Engineer: This site on a bacterial DUF192 domain-containing protein mixes exposed backbone, greasy side chains and charges of both signs. How does a 92-residue minibinder cover the greasy parts while still satisfying the polar groups it buries?

The target sequence is: MRFLIPLFGLAALLSACSFSPGENEGPQKIALVGPEDQAVSITVEIADDPEERSQGLMNRESIAVDHGMLFLFDKAEPLTFWMKNTVIPLDIIFFDGRGQFIGADSMLPCTEDPCLRYTSSGPSSTALEVKKGFVELHGIGPGWRIALPVE

The starting binder is: MSYREKFIKLLEKLLKKIEEFLEKYGDKEEEYADKLREELKKELEKFQKENGKGRAVRIFYELLFDGRYIPNSIESIYEFVKHFYEKLKKEQ

A model of the two together, with the target as the first chain:
């Protein structure tokens, strides 16, 4: 998908940091595929730059059970998330540089500093946040992989 | 000098500090990334005390220190600060 952004939108870049409706192309469908080729479809917002990843799902009051946020990193490394300023309970799923499941955690809103840290057990370049309970509902675990969307 | 221009100069200072930190300590231990984050936090808090809490600096501070993702490496902290610096420079 190609689009042009006017240069005079620089204030929007700072505003995108503070109130961005998402400079992504909007929600995209992805699939998680299990070791028996079972598939789970999810509509995701993509966070693929430092600002979007840091914003995440902060200030969201709800998400649909088939929706999430996909965090994309340029390099695989241990990833650390926390639930500061995040008021909805979430599951997080970590995938390695080949898209293979390497771990998941259930995360509760942070009510007291310092917030609990949720770190991937190994190098990860992709994290998926979904409504809490999603991992258990679908049996997401070892042998699962993430398949990115076809436009 | 405007608040925006002062903030751009701060970001240049932070990038230089991060480069020196990476050169001195490398990027193998998460503890050094934690130490770097604390030093940057002090620099930003000093800037806010001296220049006020402008909206852009408040947002940068929140996203760097209170955001959903905690940069675990000196390089990832650098990429974060550089991202904001480049966006602000483009607007000039």
């Amino acid at each position: 998908m190609r689009f042009l952004i006017p240069l005079f939108g620089l204030a929007a870049l700072l505003s995108a940091c503070s109130f961005s409706p998402g400079e992504n192309e909007g929600p995209q469908k992805i699939a998680l595929v299990g070791p028996e080729d079972q598939a789970v479809s999810i509509t995701v917002e993509i966070a693929d730059d430092p600002e979007e990843r840091s914003q995440g799902l902060m200030n969201r009051e709800s998400i649909a059970v088939d929706h999430g946020m996909l965090f994309l990193f340029d390099k695989a490394e241990p990833l650390t998330f926390w639930m500061k300023n995040t008021v909805i309970p979430l599951d997080i799923i970590f995938f390695d540089g080949r898209g293979q499941f390497i771990g998941a955690d259930s995360m509760l809103p942070c009510t007291e500093d310092p917030c609990l840290r949720y770190t991937s057990s190994g190098p990860s370049s992709t994290a998926l946040e979904v409504k809490k309970g999603f991992v258990e509902l679908h049996g997401i675990g070892p042998g699962w992989r993430i398949a990115l969307p076809v436009e | 000098m405007s608040y925006r221009e002062k903030f751009i100069k701060l970001l240049e200072k932070l990038l230089k500090k991060i480069e020196e930190f990476l050169e001195k300590y490398g990027d193998k231990e998460e503890e050094y990334a934690d130490k770097l984050r604390e030093e940057l936090k002090k620099e930003l808090e000093k800037f806010q005390k001296e220049n006020g809490k402008g909206r852009a600096v408040r947002i940068f501070y929140e996203l760097l220190f209170d955001g959903r993702y905690i940069p675990n490496s000196i390089e990832s902290i650098y990429e974060f600060v550089k991202h904001f610096y480049e966006k602000l420079k483009k607007e000039q």

Analyst: It lays a loop along the target's Thr80 to Trp82, pairing backbone with backbone, while the binder helices on either side meet the target's Pro50 to Gln55. All structures and binding changes here are computed predictions, not measurements. Each variant is compared with the reference, the best design so far.

Engineer: What does E43D+L44V do in the binder's second helix?

Analyst: Neither Glu43 nor Leu44 has a lasting contact with the target, and predicted binding is essentially unchanged. The shorter replacements also stay clear of it, and the starting design remains the reference.

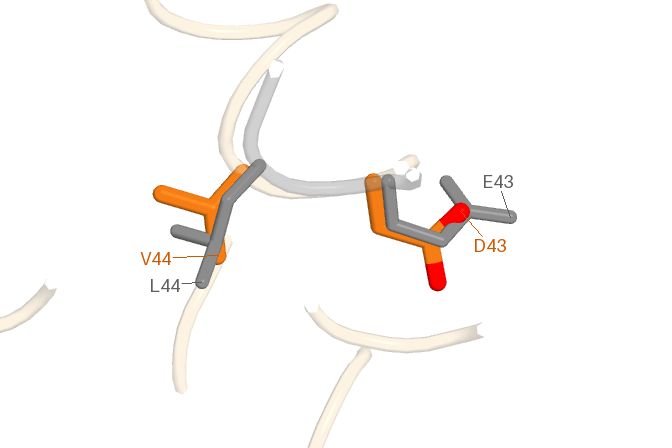
The binder's E43D+L44V, with no target residue near enough to draw; close-ups show old side chains in gray, new ones in orange and target residues in blue. Dashes in these pictures mark polar contacts in a single prediction; the discussion ignores those that don't recur across predictions.

Engineer: And G67F+E75L?

Analyst: The binder's loop residue Gly67 makes a backbone hydrogen bond to the target's Trp82, and its Glu75, in the fourth helix, forms a salt bridge with the target's Lys75. The variant is predicted to bind far more weakly and is dropped. It has no reliable placement on the target, so new contacts cannot be read. A ring may crowd the loop, and leucine cannot form a salt bridge, but the pair does not separate these explanations.

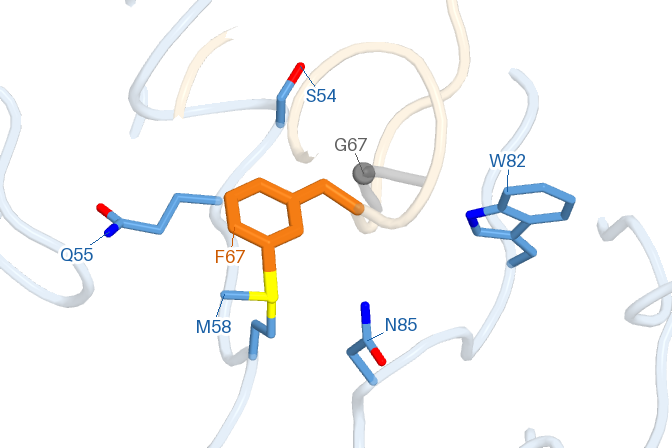
G67F beside the target's Ser54, Gln55, Met58, Trp82 and Asn85.

Engineer: What about R68F+H83N?

Analyst: The binder's loop residue Arg68 pairs its backbone with the target's Ser54 and Trp82, lies against Gly56, Met58 and Thr86, hydrogen-bonds to Trp82 and Thr86, and forms a salt bridge with Glu129. The binder's His83, in the fourth helix, rests on the target's Asp49 and Pro50. The modelled interaction holds about level, so the reference stays.

Phe68 keeps the backbone pairing and reaches the target's Phe71, Phe81, Trp82 and Met107, so nonpolar packing may compensate for the lost polar bonds. Asn83 touches only Pro50. The binder also gains a hydrogen bond from Asp66 to the target's Asn85 and a salt bridge from Lys87 to the target's Asp49.

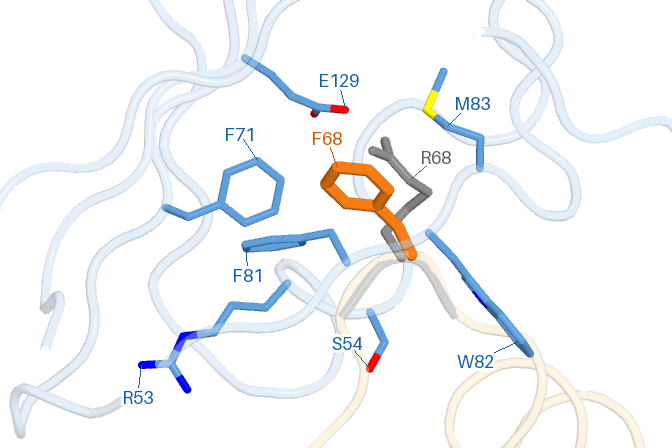
R68F among target residues including Ser54, Phe71, Phe81, Trp82 and Glu129.

Engineer: How does R58K fare?

Analyst: The binder's Arg58, in the third helix, does not engage the target. The prediction hardly moves, and the mutation is not kept. Lysine preserves the charge and likewise finds no partner.

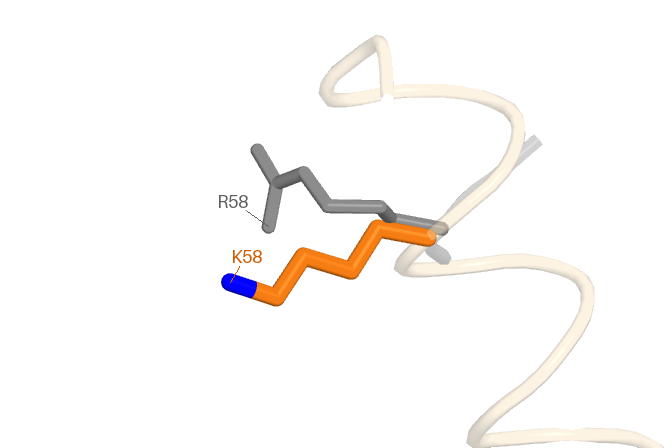
R58K on the binder, with no target residue within drawing range.

Engineer: And L88I, in the fourth helix?

Analyst: The binder's Leu88 has no regular target partner. The variant is predicted to bind about as well as the reference, which stands. Isoleucine shifts a branch in the side chain without adding a contact.

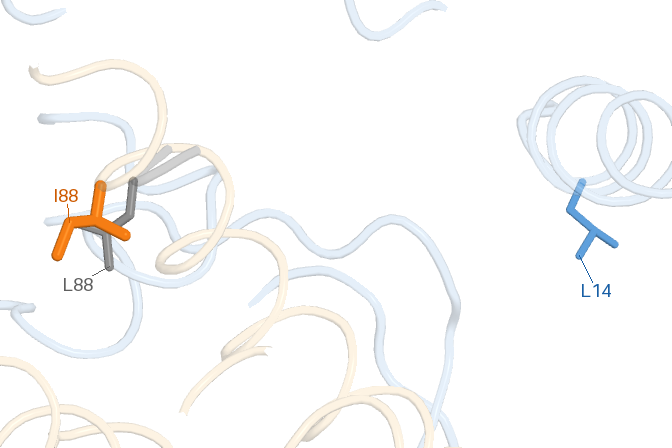
L88I with the target's Leu14.

Engineer: What happens with E91Q?

Analyst: Glu91, near the binder's C-terminus, makes no persistent target contact. The modelled interface is about the same, and glutamate stays. Glutamine makes none either, so this charge seems to matter little.

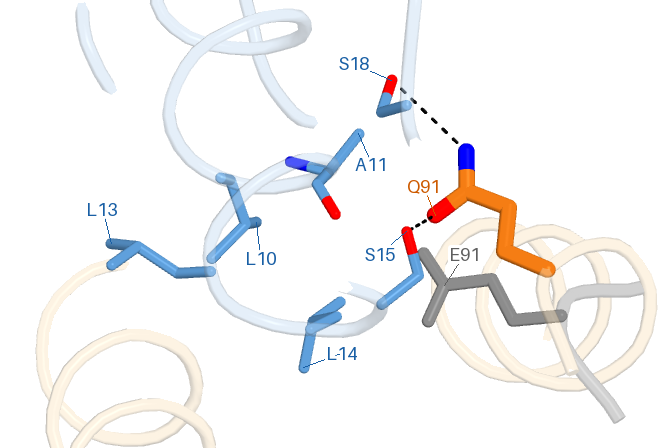
E91Q near the target's Leu10, Leu13, Leu14 and Ser18.

Engineer: What about Y69D+E91I?

Analyst: The binder's loop residue Tyr69 nestles against the target's Phe73, Leu79 and Phe81 and hydrogen-bonds to Glu77, while the binder's Glu91 is free. The pair is predicted to diminish binding and is set aside.

Asp69 touches the target's Arg53 and Phe81 and bonds to the Ser54 backbone, but loses Phe73, Leu79 and Glu77. Ile91 makes no contact. A short, charged side chain probably covers this greasy patch poorly, though the two mutations are not tested apart.

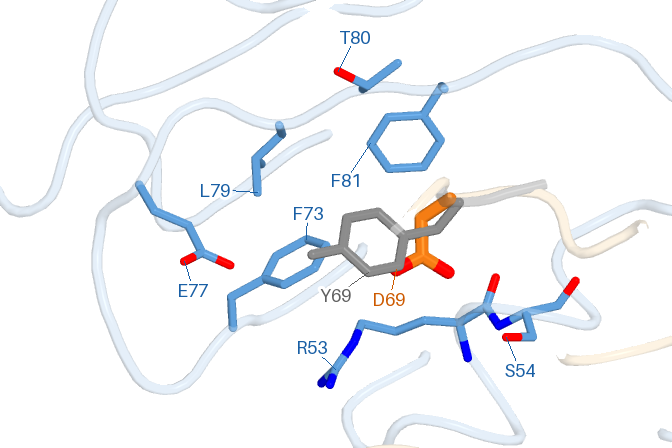
Y69D with the target's Arg53, Ser54, Phe73, Glu77, Leu79 and Phe81.

Engineer: What does L88W do?

Analyst: It again replaces the binder's unengaged Leu88, and predicted binding stays much as it is. Even tryptophan's large ring finds no stable hold on the target, so the reference keeps leucine.

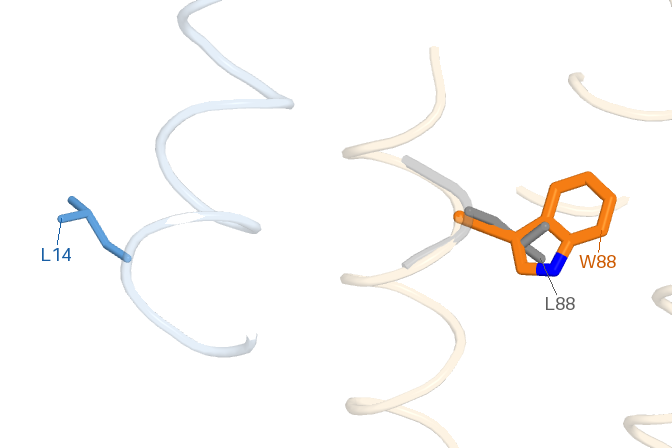
L88W with the target's Leu14.

Engineer: And I59R?

Analyst: The binder's Ile59 sits in the third helix without a consistent target contact. This variant is predicted to bind more tightly and becomes the reference. Arg59 forms a salt bridge with the target's Glu51 and a hydrogen bond with Gln55. Its length and charged tip probably let it reach polar groups that isoleucine cannot use.

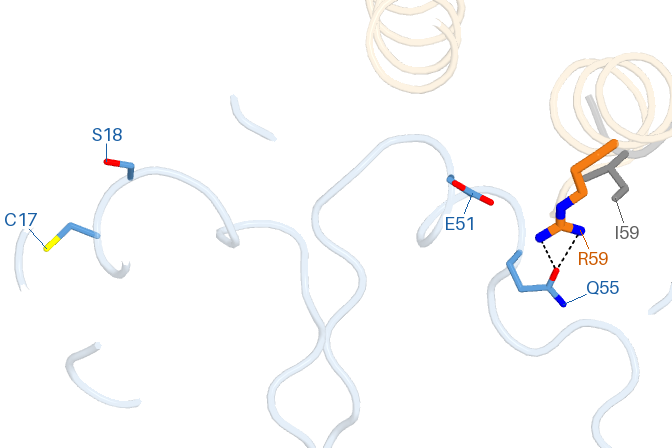
I59R with the target's Cys17, Ser18, Glu51 and Gln55.

Engineer: With Arg59 in place, what does P71D do?

Analyst: The binder's Pro71 has no firm target contact, though it lies between Ile70 and Asn72, which both bond to the target's Thr80. The modelled interface deteriorates sharply, and proline stays. The variant's position on the target is too uncertain to assign contacts. Proline restricts the backbone, so it may hold its neighbours in shape for binding.

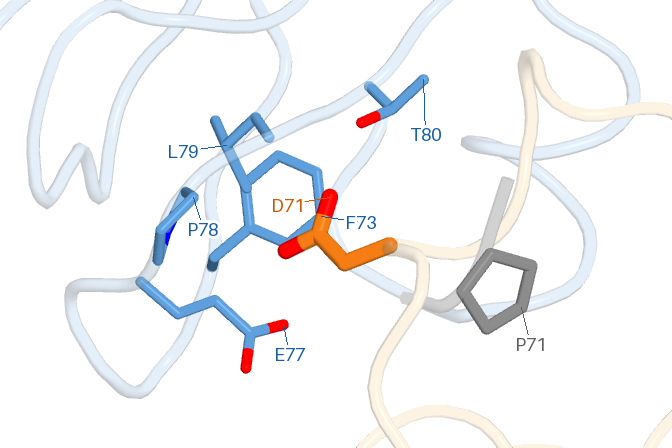
P71D overlaid on the reference's pose, with the target's Phe73, Glu77, Pro78, Leu79 and Thr80.

Engineer: What about L10F, in the first helix?

Analyst: The binder's Leu10 lies away from the interface. The variant comes out about even in the prediction and is not adopted. Phenylalanine also misses the target, and the binder appears to tolerate the extra bulk.

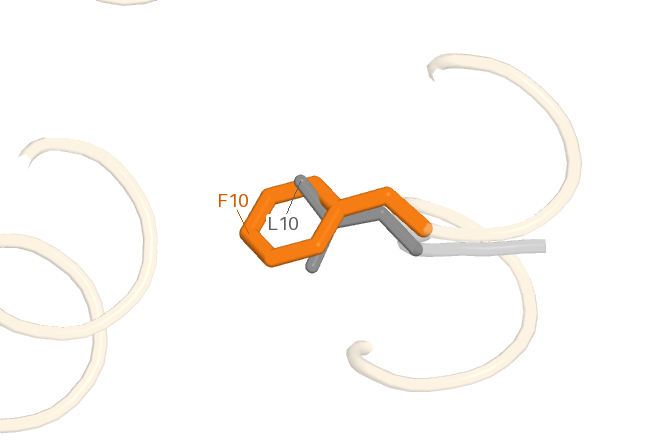
L10F on the binder, with no target residue close enough to show.

Engineer: And I70V+F80L?

Analyst: The binder's Ile70 pairs its backbone with the target's Thr80 and presses against Thr80, Trp82 and Arg117. Its Phe80, in the fourth helix, covers the target's Pro50. The modelled interaction gets weaker, so neither mutation is kept.

Val70 retains the pairing but no longer reaches Arg117, while Leu80 still touches Pro50. The binder's Leu63 trades its contact and hydrogen bond with the target's Ser54 for a contact with Pro50, and the binder's Arg59 lets go of the target's Gln55. Smaller side chains may let the binder shift, but neither can be blamed alone.

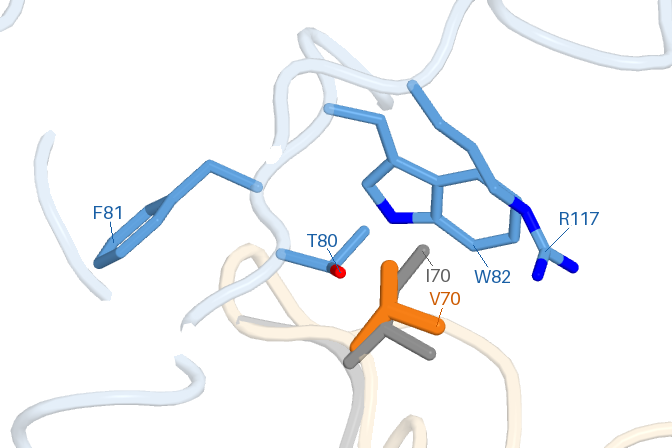
I70V beside the target's Thr80, Phe81, Trp82 and Arg117.

Engineer: How does E75D compare?

Analyst: The binder's Glu75 forms a salt bridge with the target's Lys75. Predicted binding is effectively the same, and the reference stands. Asp75 keeps the bridge, presumably because a flexible lysine can meet either acid.

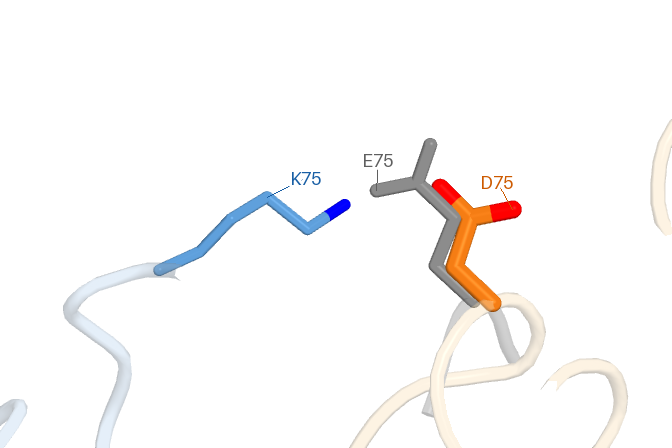
The binder's E75D with the target's Lys75.

Engineer: What about K28N+E30K?

Analyst: The binder's Lys28 is in a loop clear of the target, and its Glu30, in the second helix, only grazes the target's Thr80. The pair is predicted to boost binding and joins Arg59 in the new reference.

Asn28 makes no contact, Lys30 sits near the target's similarly positive Arg117, and the binder's Arg68 loses touch with the target's Gly56. These contacts do not explain the gain, and neither mutation can take the credit alone.

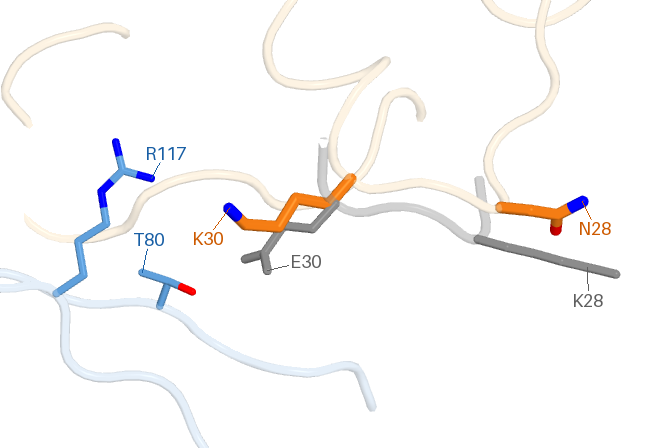
K28N+E30K with the target's Thr80 and Arg117.

Engineer: What does P71D do on this reference?

Analyst: The binder's Pro71 still has no direct hold on the target. The variant comes out behind in the prediction, though less severely than before, and is dropped. Asp71 finds no partner, and the binder's Ser73 loses a hydrogen bond to the target's Glu77. Both results fit a proline that shapes the loop, although the added negative charge could also contribute.

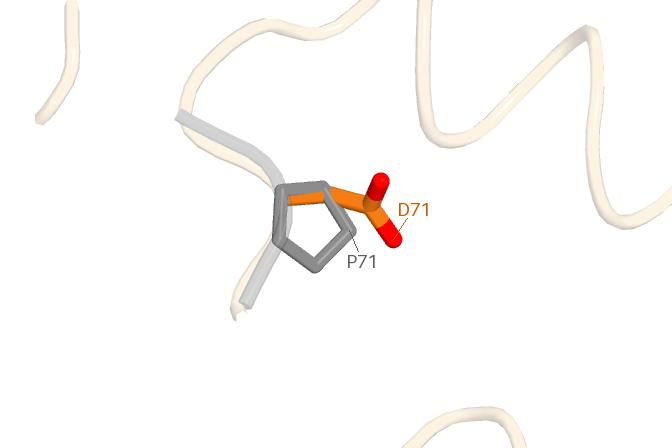
P71D on the binder, with no target residue near enough to appear.

Engineer: And R68V+H83S?

Analyst: The binder's Arg68 has its polar links to the target's Trp82, Thr86 and Glu129, and its His83 rests on the target's Asp49 and Pro50. The variant is predicted to bind more weakly, so both stay.

Val68 keeps the backbone pairing and touches the target's Met58 and Phe71, but gives up the polar side-chain bonds. Ser83 touches only Pro50, and the binder's Lys87 again bridges to the target's Asp49. Position 83 thus behaves much as in R68F+H83N, which suggests, without isolating it, that valine is too small to compensate as phenylalanine may.

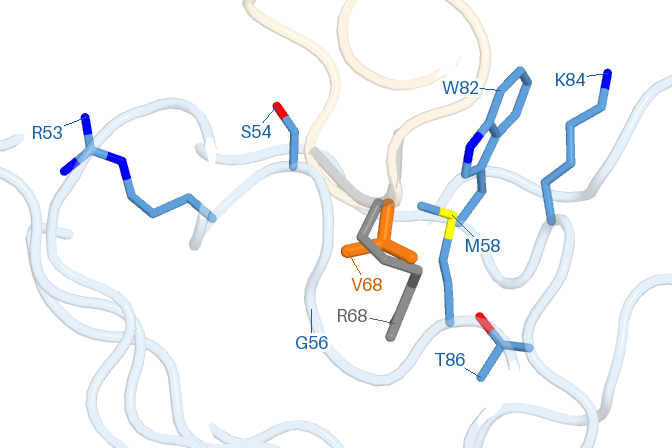
R68V among target residues including Ser54, Gly56, Met58, Trp82 and Thr86.

Engineer: What happens with G67M?

Analyst: The binder's Gly67 contributes its backbone hydrogen bond to the target's Trp82. The modelled interaction gets far weaker, and glycine stays. Met67 keeps that bond and adds a contact with the target's Ser54, so the contacts alone do not account for the loss. The loop probably needs glycine's small size or backbone freedom, which would also fit G67F+E75L.

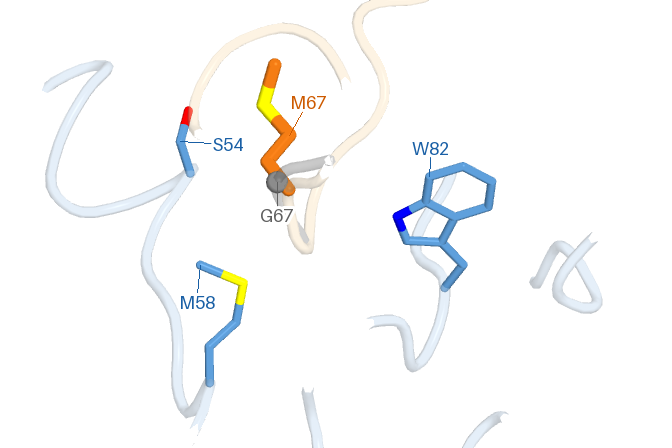
G67M with the target's Ser54, Met58 and Trp82.

Engineer: And Y69M?

Analyst: The binder's Tyr69 covers the target's Phe73, Leu79 and Phe81 and bonds to Glu77. The modelled interface improves, making this variant the reference.

Met69 keeps the nonpolar contacts without the hydrogen bond. The binder's Asp66 gains a backbone hydrogen bond with the target's Asn85, and its Glu79 is no longer close to the target's equally negative Asp74. A flexible, greasy chain may fit the patch more easily. Together with Y69D+E91I, this suggests that covering the patch matters more than bonding to Glu77.

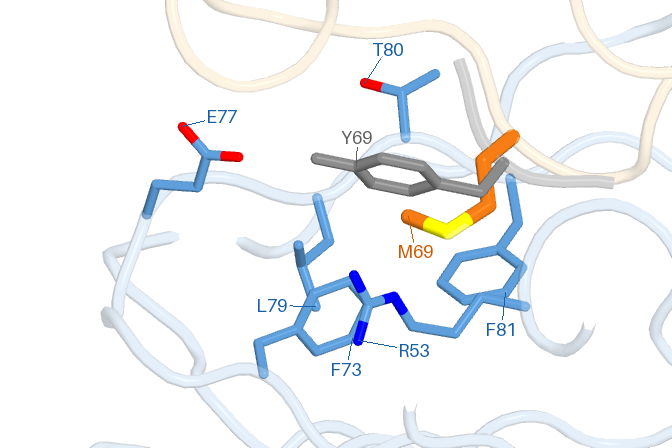
Y69M with target residues including Phe73, Glu77, Leu79 and Phe81.

Engineer: Which design is best overall?

Analyst: The one carrying K28N+E30K+I59R+Y69M. It is predicted to bind far more tightly than the start, and its interface is modelled with confidence.

Its sequence is: MSYREKFIKLLEKLLKKIEEFLEKYGDNEKEYADKLREELKKELEKFQKENGKGRAVRRFYELLFDGRMIPNSIESIYEFVKHFYEKLKKEQ

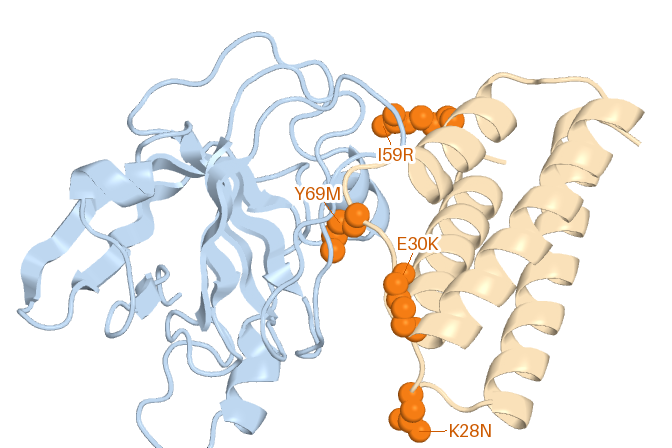
The whole final complex, with the target pale blue, the binder pale orange and side chains that differ from the start as orange spheres.

Engineer: So what does this target want from a binder?

Analyst: The predictions favor a loop whose backbone pairs with the target's Ser54, Thr80 and Trp82. Along that binder loop, they favor glycine at 67, a large side chain at 68, methionine at 69 against the greasy patch, and proline at 71. Arginine at 68 makes polar bonds, while phenylalanine appears workable through packing.

In the binder's helices, they favor arginine at 59, which still bonds to the target's Gln55 in the final model, although its Glu51 salt bridge no longer appears. Either acid serves at 75. The binder's Leu63, Phe80, His83 and Phe84 cover the target's surface from Asp49 to Gln55, with Lys87 pairing with the target's Glu51. The binder's Asn28 and Lys30 are favored as a pair, for reasons that remain unclear.

The predictions argue against bulk at binder position 67, aspartate at 71, and shrinking 70 and 80 together. Aspartate at 69 and valine at 68 also look unfavorable, though each comes with a second mutation. The changes tried at 10, 43, 44, 58 and 88, and glutamine at 91, make little predicted difference.